# Mutating a minibinder against a Bradyrhizobium cAMP-binding domain

The target is a Bradyrhizobium protein described as the cAMP-binding domain of CRP or a regulatory subunit of cAMP-dependent protein kinases.

Target sequence: MTTIQPACEVQPRGTPDGGLSHEDCSHGLTKPGAPMLRQWRQRMSVKNCALRSFSPLDFNYIRPLLQPVTLKRRAVLQEPNRGIEYINFVETGIISLMTVATGSILETAMVSSRGFAPASAVLGARTSAHRSIVLVSGHALRIRSDDLKRLMIERPQIRETLLQYVQSLMVHGSQRALCGVRHQLDQRLACWLCLACDALDDDVLPVTHDHLSTILGFRRAGVTQTLNLFEEQGLVGKMRGVLQILDRHRLEQRACCCYRRIATADGRTSSPDYAAASLPQSMQR

Starting binder: QSSRESEKLYQRLFELYKRLIDLQRAQRRAANGRDDDDDDDDDDESDEEIEERREIVKEFRRAGDEELEELYRELQARFDAAAAQ

Co-folded model of the target and the binder:
């Protein structure tokens, strides 16, 4: 509990009831009367974990500032060193955070419905060091940078909640950096595939070998060879543009230890007790 | 039918779809005068095609046995039509 903010599970949207109303609610849910149930359902209608972790009062302050947008695959949402205009709270899909240097690009983190991008706006930056690209199409709720800045001043608890995600993102990036230096491509690829499945809550990924080459900073031929090996082992099934995970448990065992550290920081529960108990110890390497 | 037979039917469906995609790509490249030796080039795939393929595979994974059999028949017909071109 202390390192993981409110359990963020993807929950089905409640049936839309039409319009929403503003009401002051200083604490979470109590036993329902109709007005309290409506406020609870309004907050639960968003999928984004950072937004769901706000108190009902704080959510009422941010909600009128949120704009629904479509995230289209390959859209560039932020260029490095360009002014931040919007912060996107992901509802579905994945935003890939890329570090760009002359002649080089690498994914340093992914942003799922657990968070938002660019996170540097919460830290007071006017620009972002990362390129933000939509990796998997979906939806987001975006807010203007100036509105978020003002809101964080007016409602310090909103800033505190957003900073908790920023901390998890820093852990994610640090582990990706360690993984890139210390681990082999097969471990890194297995780790990445598990993270992507977690981010989508889905075993079918819309990725190409070229995208994975860019994401992992490794030659395309090596990525293709590794995916062929995974397919031969029954871990994945692949076709052009789509990669499905066939055996998540065995794939997770191929991943480097960084996967579990990232998943824990993201607030995901891998059930390591179940996994360890169900596999021979020799297969956990 | 057993869950093992369902897995076999699913695998056959997935492989048939993969073969259809590869066939259509080869036909598209031949019509444009392209060489086939660059099979790893994903630039031919539009974002819309990739997303459609993902949704179809997700549908396959959720389908029950009767739905899988219907999908297989439909996909086989599409493959046969494409192969006749």
């Amino acid at each position: 509990m202390t390192t993981i903010q409110p359990a963020c599970e993807v929950q089905p949207r409640g049936t839309p009831d039409g319009g929403l109303s503003h009401e002051d609610c200083s604490h979470g849910l109590t036993k329902p009367g109709a007005p309290m149930l409506r406020q609870w359902r309004q907050r639960m209608s968003v999928k984004n974990c950072a937004l769901r972790s706000f108190s009902p009062l704080d959510f009422n302050y941010i909600r009128p500032l949120l704009q629904p947008v479509t995230l289209k695959r390959r859209a560039v949402l932020q260029e490095p060193n360009r002014g931040i205009e919007y912060i996107n709270f992901v509802e579905t899909g994945i935003i890939s955070l890329m570090t760009v240097a002359t002649g080089s690009i690498l994914e340093t983190a992914m942003v799922s419905s657990r968070g938002f991008a660019p996170a540097s706006a919460v830290l007071g930056a006017r620009t972002s060091a990362h390129r933000s690209i939509v990796l998997v199409s979906g939806h987001a709720l975006r807010i203007r940078s100036d509105d978020l800045k003002r809101l964080m001043i007016e409602r310090p608890q909103i800033r505190e909640t957003l900073l908790q995600y920023v901390q998890s993102l820093m852990v994610h990036g640090s582990q990706r950096a360690l993984c890139g230096v210390r681990h082999q491509l097969d471990q890194r690829l297995a780790c990445w595939l598990c993270l992507a499945c977690d981010a989508l809550d889905d075993d079918v990924l819309p990725v190409t070998h070229d995208h994975l080459s860019t994401i992992l900073g490794f030659r395309r031929a090596g990525v293709t060879q590794t995916l062929n090996l995974f397919e031969e082992q029954g871990l994945v099934g692949k076709m052009r543009g789509v990669l499905q995970i066939l055996d998540r448990h065995r794939l997770e065992q191929r991943a480097c230890c960084c996967y579990r550290r990232i998943a824990t920081a993201d607030g995901r529960t891998s059930s390591p007790d179940y996994a360890a108990a169900s596999l021979p110890q020799s297969m956990q390497r | 039918q057993s869950s093992r037979e369902s897995e076999k039917l699913y695998q056959r469906l997935f492989e048939l779809y993969k073969r259809l995609i590869d066939l259509q790509r080869a036909q598209r490249r031949a019509a444009n005068g392209r060489d086939d030796d660059d099979d790893d080039d994903d630039d031919d795939e539009s974002d819309e095609e990739i997303e459609e393929r993902r949704e179809i595979v997700k549908e396959f994974r959720r389908a029950g046995d009767e739905e899988l059999e219907e999908l297989y028949r439909e996909l086989q017909a599409r493959f046969d039509a494409a192969a006749a071109q």

Every structure and every verdict on binding here comes from computation, with no experimental measurement behind it.

## The acidic loop and its flanking helices

The first step, D42Y, is predicted to be harmless but no improvement, so the starting design remains the baseline. In the binder's loop, D42 forms salt bridges with target R220 and R240, rests against T208 and hydrogen-bonds to the backbone of H209. Tyrosine trades all this for a backbone hydrogen bond to R240. Its neighbors may compensate, as binder D41 shifts to target R220 and binder D43 picks up T208 and D210.

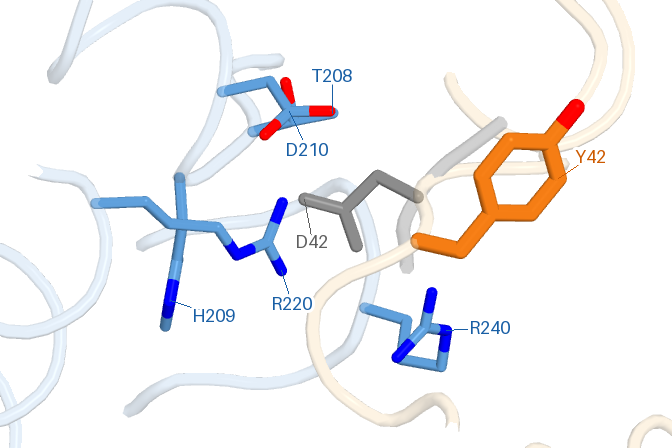
D42Y, with the old side chain in gray, the new one in orange, and target T208, H209, D210, R220 and R240 in blue. Each close-up shows one of several predicted models, with close polar atoms joined by dashes; the text counts only contacts that most of the models share.

D39T, in the same loop, is expected to make no real difference and is not kept. The backbone hydrogen bond from binder D39 to target R240 fades to a glancing contact, which suggests that this bond is dispensable.

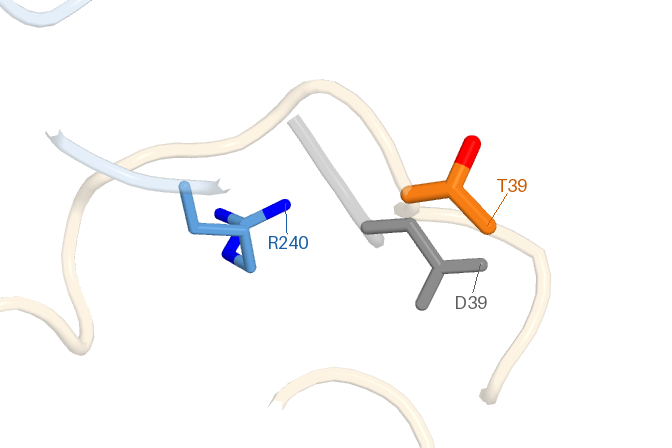
D39T beside target R240.

Together, Y17D, K18R, R54F and K58V are predicted to be very harmful. On the baseline's first helix, Y17 and K18 lie against target M239, and K18 pairs with E231. On its second, R54 and K58 both form salt bridges with target D202. The variant cannot be placed reliably on the target and is dropped. Lost charge pairing and an acid beside methionine are plausible causes, but no mutation can be singled out.

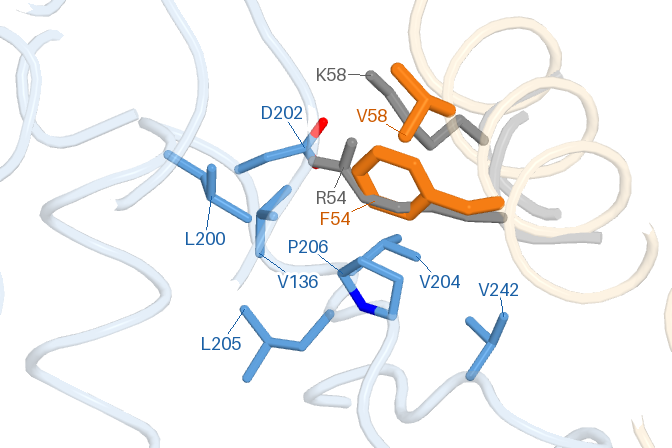
R54F and K58V, with target residues including D202, V204 and P206.

The charge reversal E45K is expected to hurt, leaving the baseline unchanged. Binder loop residue E45 lies along target R240 in a salt bridge, whereas lysine only grazes target R74 and T208. Binder D22 finds its own bridge to R240, apparently without making up the loss.

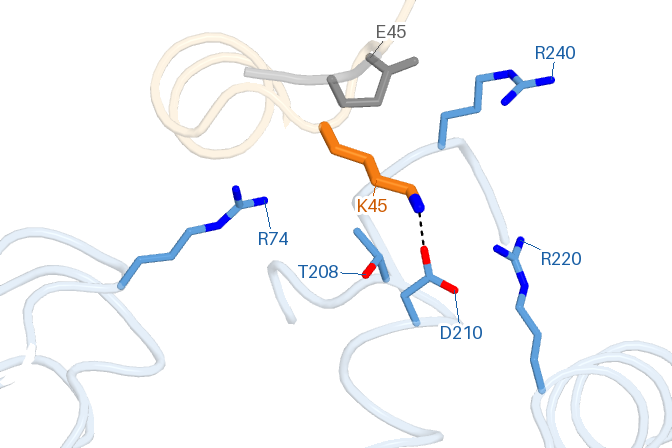
E45K among target R74, T208, D210, R220 and R240.

Combining D42N, R54A, V57I and R61S is predicted to be neutral, and the set is not adopted. The binder gives up salt bridges from D42 to target R220 and R240, from R54 to D202, and from R61 to D203. Binder A54 still touches target P206, I57 keeps the contacts with V204 and M239, and S61 hydrogen-bonds to Q244. Those bridges seem replaceable, at least in this combination.

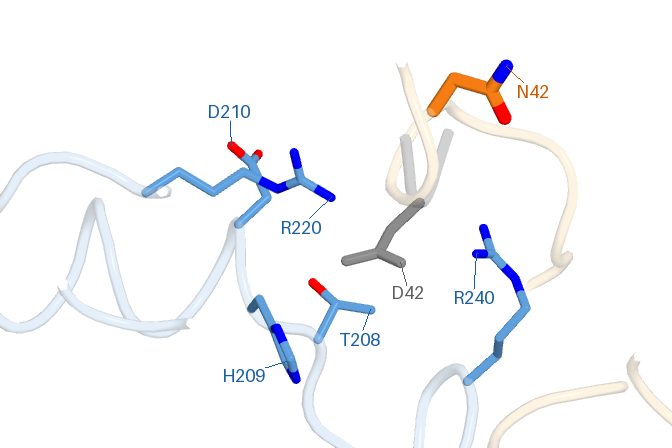
D42N with target T208, H209, D210, R220 and R240.

## The second helix and the loop leading into it

R53E is expected to hurt badly and is discarded. From the binder's second helix, R53 donates a hydrogen bond to the backbone of target R240. With glutamate, no dependable model of the complex emerges. A likely reason is that a carboxylate cannot donate that bond and is a poor partner for a backbone carbonyl.

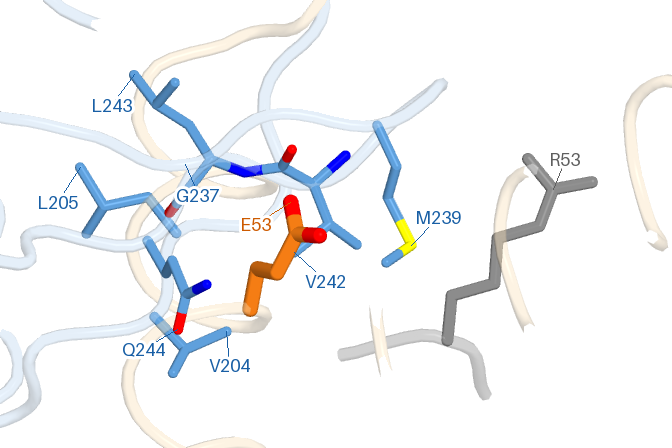
R53E overlaid on the baseline's pose, with target residues including V204, M239 and V242.

The loop mutation D43S is predicted to be helpful and becomes part of the baseline. Binder D43 sits close to another acid, target D210, and the small, neutral serine settles against that residue instead. Relief of charge repulsion probably explains the gain. Packing also appears between binder D40 and target T224, D42 and H209, and I50 and T208.

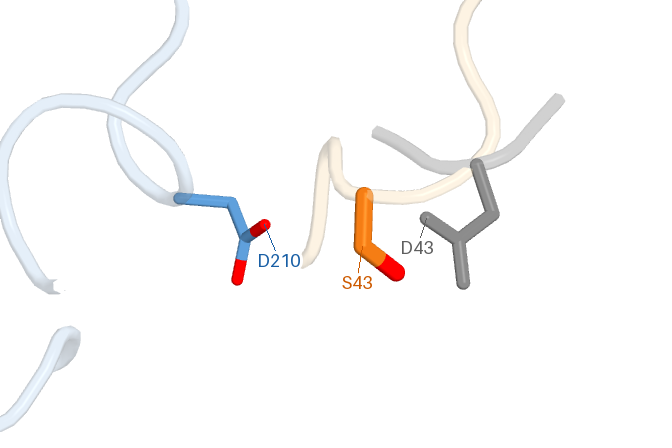
D43S next to target D210.

With E51P, the predicted effect is severely harmful, so glutamate stays. Binder E51 hydrogen-bonds to target S137, while the proline variant has no trustworthy placement. Proline cannot make that side-chain bond and also lacks the backbone NH that a helix relies on, so it may distort the second helix itself.

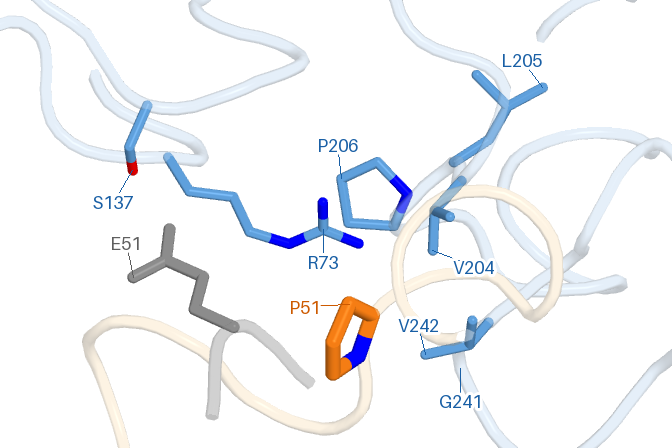
E51P overlaid on the baseline's pose, with target residues including R73, S137 and P206.

The next step combines E15Y, D22K, I50K and V57I, and is expected to hurt greatly. Binder E15 and D22 have little contact with the target, but I50 nestles among target R73, P206, T208 and G241. The variant yields no convincing complex and is set aside. V57I, facing target V204 and M239, was tolerated in an earlier combination. That leaves a lysine crowded against R73 as a reasonable suspect, though it is never tested alone.

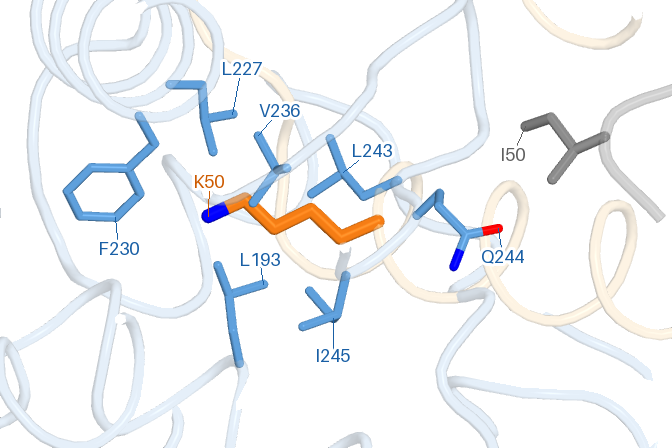
I50K overlaid on the baseline's pose, with target residues including V236, L243 and Q244.

D40G is predicted to be harmless, with no gain to carry forward. Glycine loses the side-chain contact with target T224 but preserves the hydrogen bond to R220, which comes from the binder loop's backbone and needs no side chain.

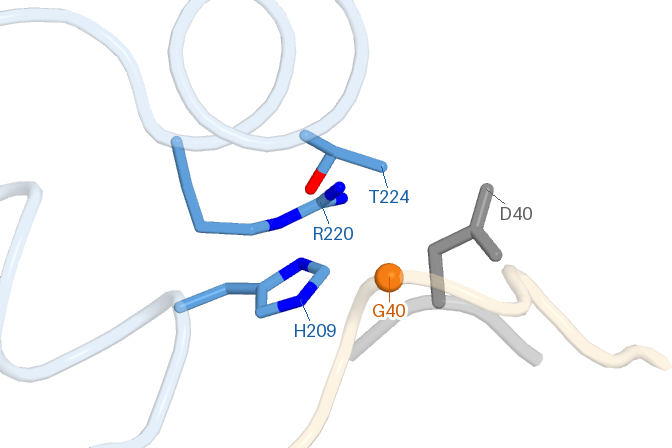
D40G near target H209, R220 and T224.

## Around target M239 and R240

As a group, K18R, D37T, D39P and K58Q are expected to help, and all four join D43S in the baseline. Binder R18 retains the salt bridge to target E231 and the packing against M239, but loses its contacts with K238. In the loop, position 37 still has no lasting partner, and P39 keeps the backbone hydrogen bond to target R240. Binder Q58 stays against target V204 and replaces the salt bridge to D202 with a hydrogen bond. Proline might stiffen the loop, but the contacts do not explain the gain or show which mutation supplies it.

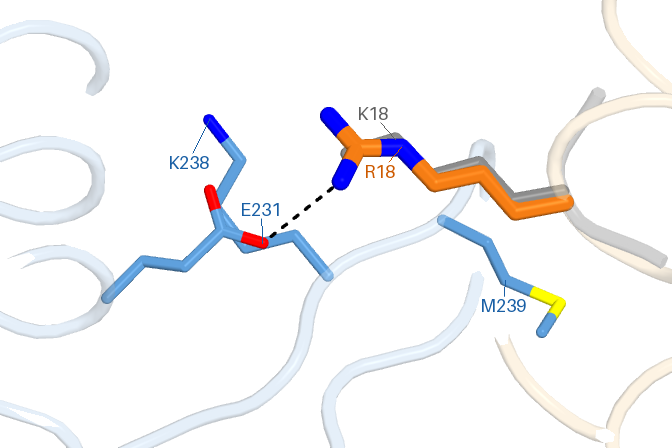
K18R with target E231, K238 and M239.

Y17W, R25E, D44N and D47E are jointly predicted to be harmful and are not kept. Binder W17 still meets target M239, E25 turns a like-charge encounter with R240 into a salt bridge, and N44 loses only a faint touch on R240. Binder E47 keeps the bridges to target R73 and R74. However, binder positions 47 and 50 stop packing against R73, as does E45 against R240. Looser packing may outweigh the better charge match.

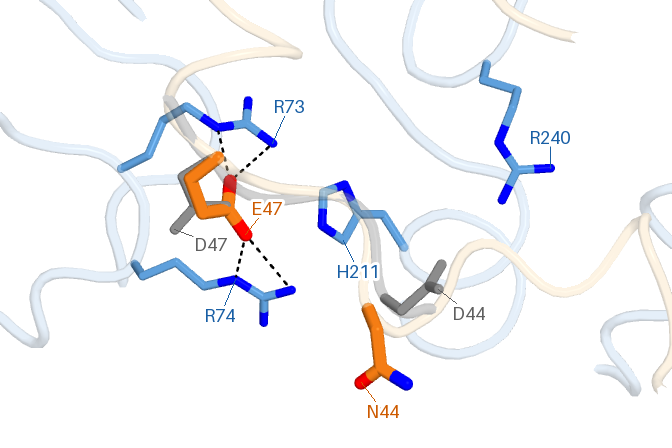
D47E and D44N with target R73, R74, H211 and R240.

R53T is expected to hurt, so arginine remains. Threonine touches target M239 and V242 but gives up the hydrogen bond to the R240 backbone. Binder I50 also loses target T208, and E51 loses R73. Taken with R53E, this suggests that the position needs a long hydrogen-bond donor.

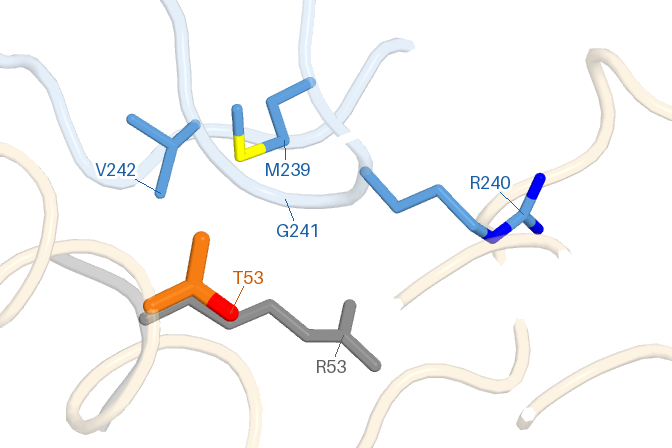
R53T beside target M239, R240, G241 and V242.

For R18K, D42F, R53E and R54I together, the prediction is very harmful, and the baseline stands. The mutations affect the binder's links from R18 to target E231, D42 to the H209 and D210 backbones, R53 to R240, and R54 to D202 and V204. No reliable bound arrangement is found. R53E did similar damage alone and could be enough to account for this.

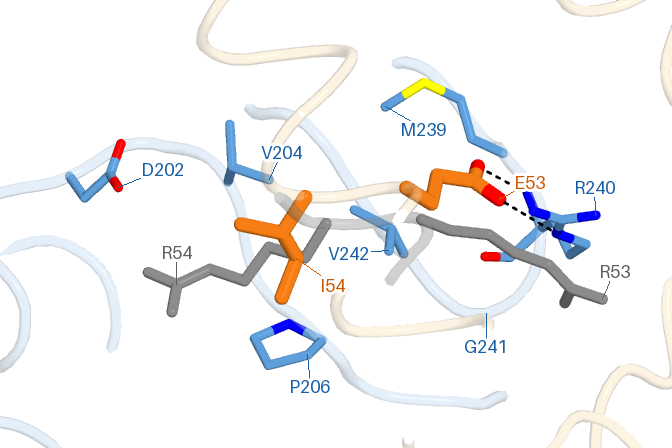
R54I and R53E, with target residues including D202, V204, P206 and R240.

R19Q is expected neither to help nor to hurt and is left out. Neither side chain at this position on the binder's first helix makes lasting contact with the target.

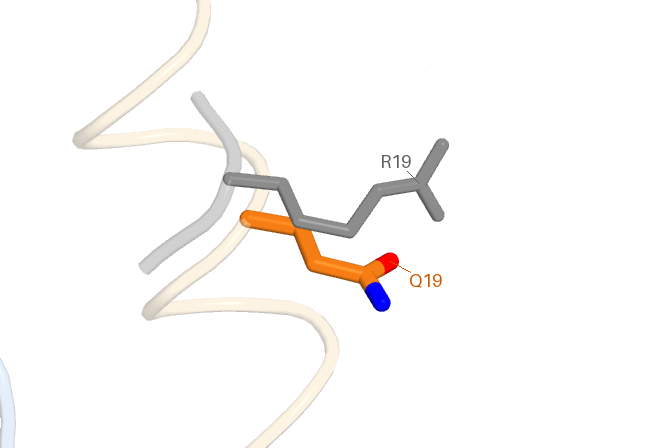
R19Q, with no target residue near enough to draw.

## What this target wants

The best design carries K18R, D37T, D39P, D43S and K58Q. It is predicted to bind better than the start, with a confidently modelled interface.

Final binder: QSSRESEKLYQRLFELYRRLIDLQRAQRRAANGRDDTDPDDDSDESDEEIEERREIVQEFRRAGDEELEELYRELQARFDAAAAQ

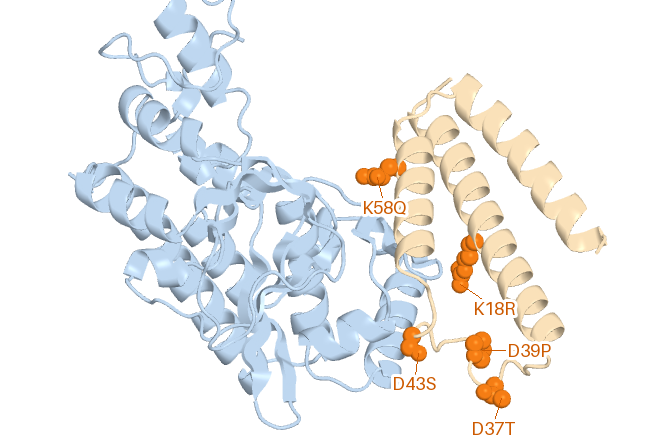
The final complex, with the target in pale blue, the binder in pale orange and the mutated side chains as orange spheres.

The predictions favor a binder that surrounds target M239 and R240. Single mutations support a long donor at binder R53 for the R240 backbone, an acid at E45 for its side chain, and a helix-compatible residue at E51, near target S137. Opposite target D210, they favor a small neutral residue at binder position 43.

In the model, binder Y10, F14, Y17 and I21 provide aromatic and aliphatic packing along target G237 to Q244, while I50 and V57 cover P206 and V204. Binder R18 pairs with target E231, and D47 with R73 and R74. These preferences are less certain, since none is tested in isolation.

Binder positions 19, 39, 40 and 42 tolerate the single mutations tried. The changes to avoid, by these predictions, are an acid at 43 or 53, a short side chain at 53, lysine at 45, proline at 51 and, more tentatively, a charge at 50.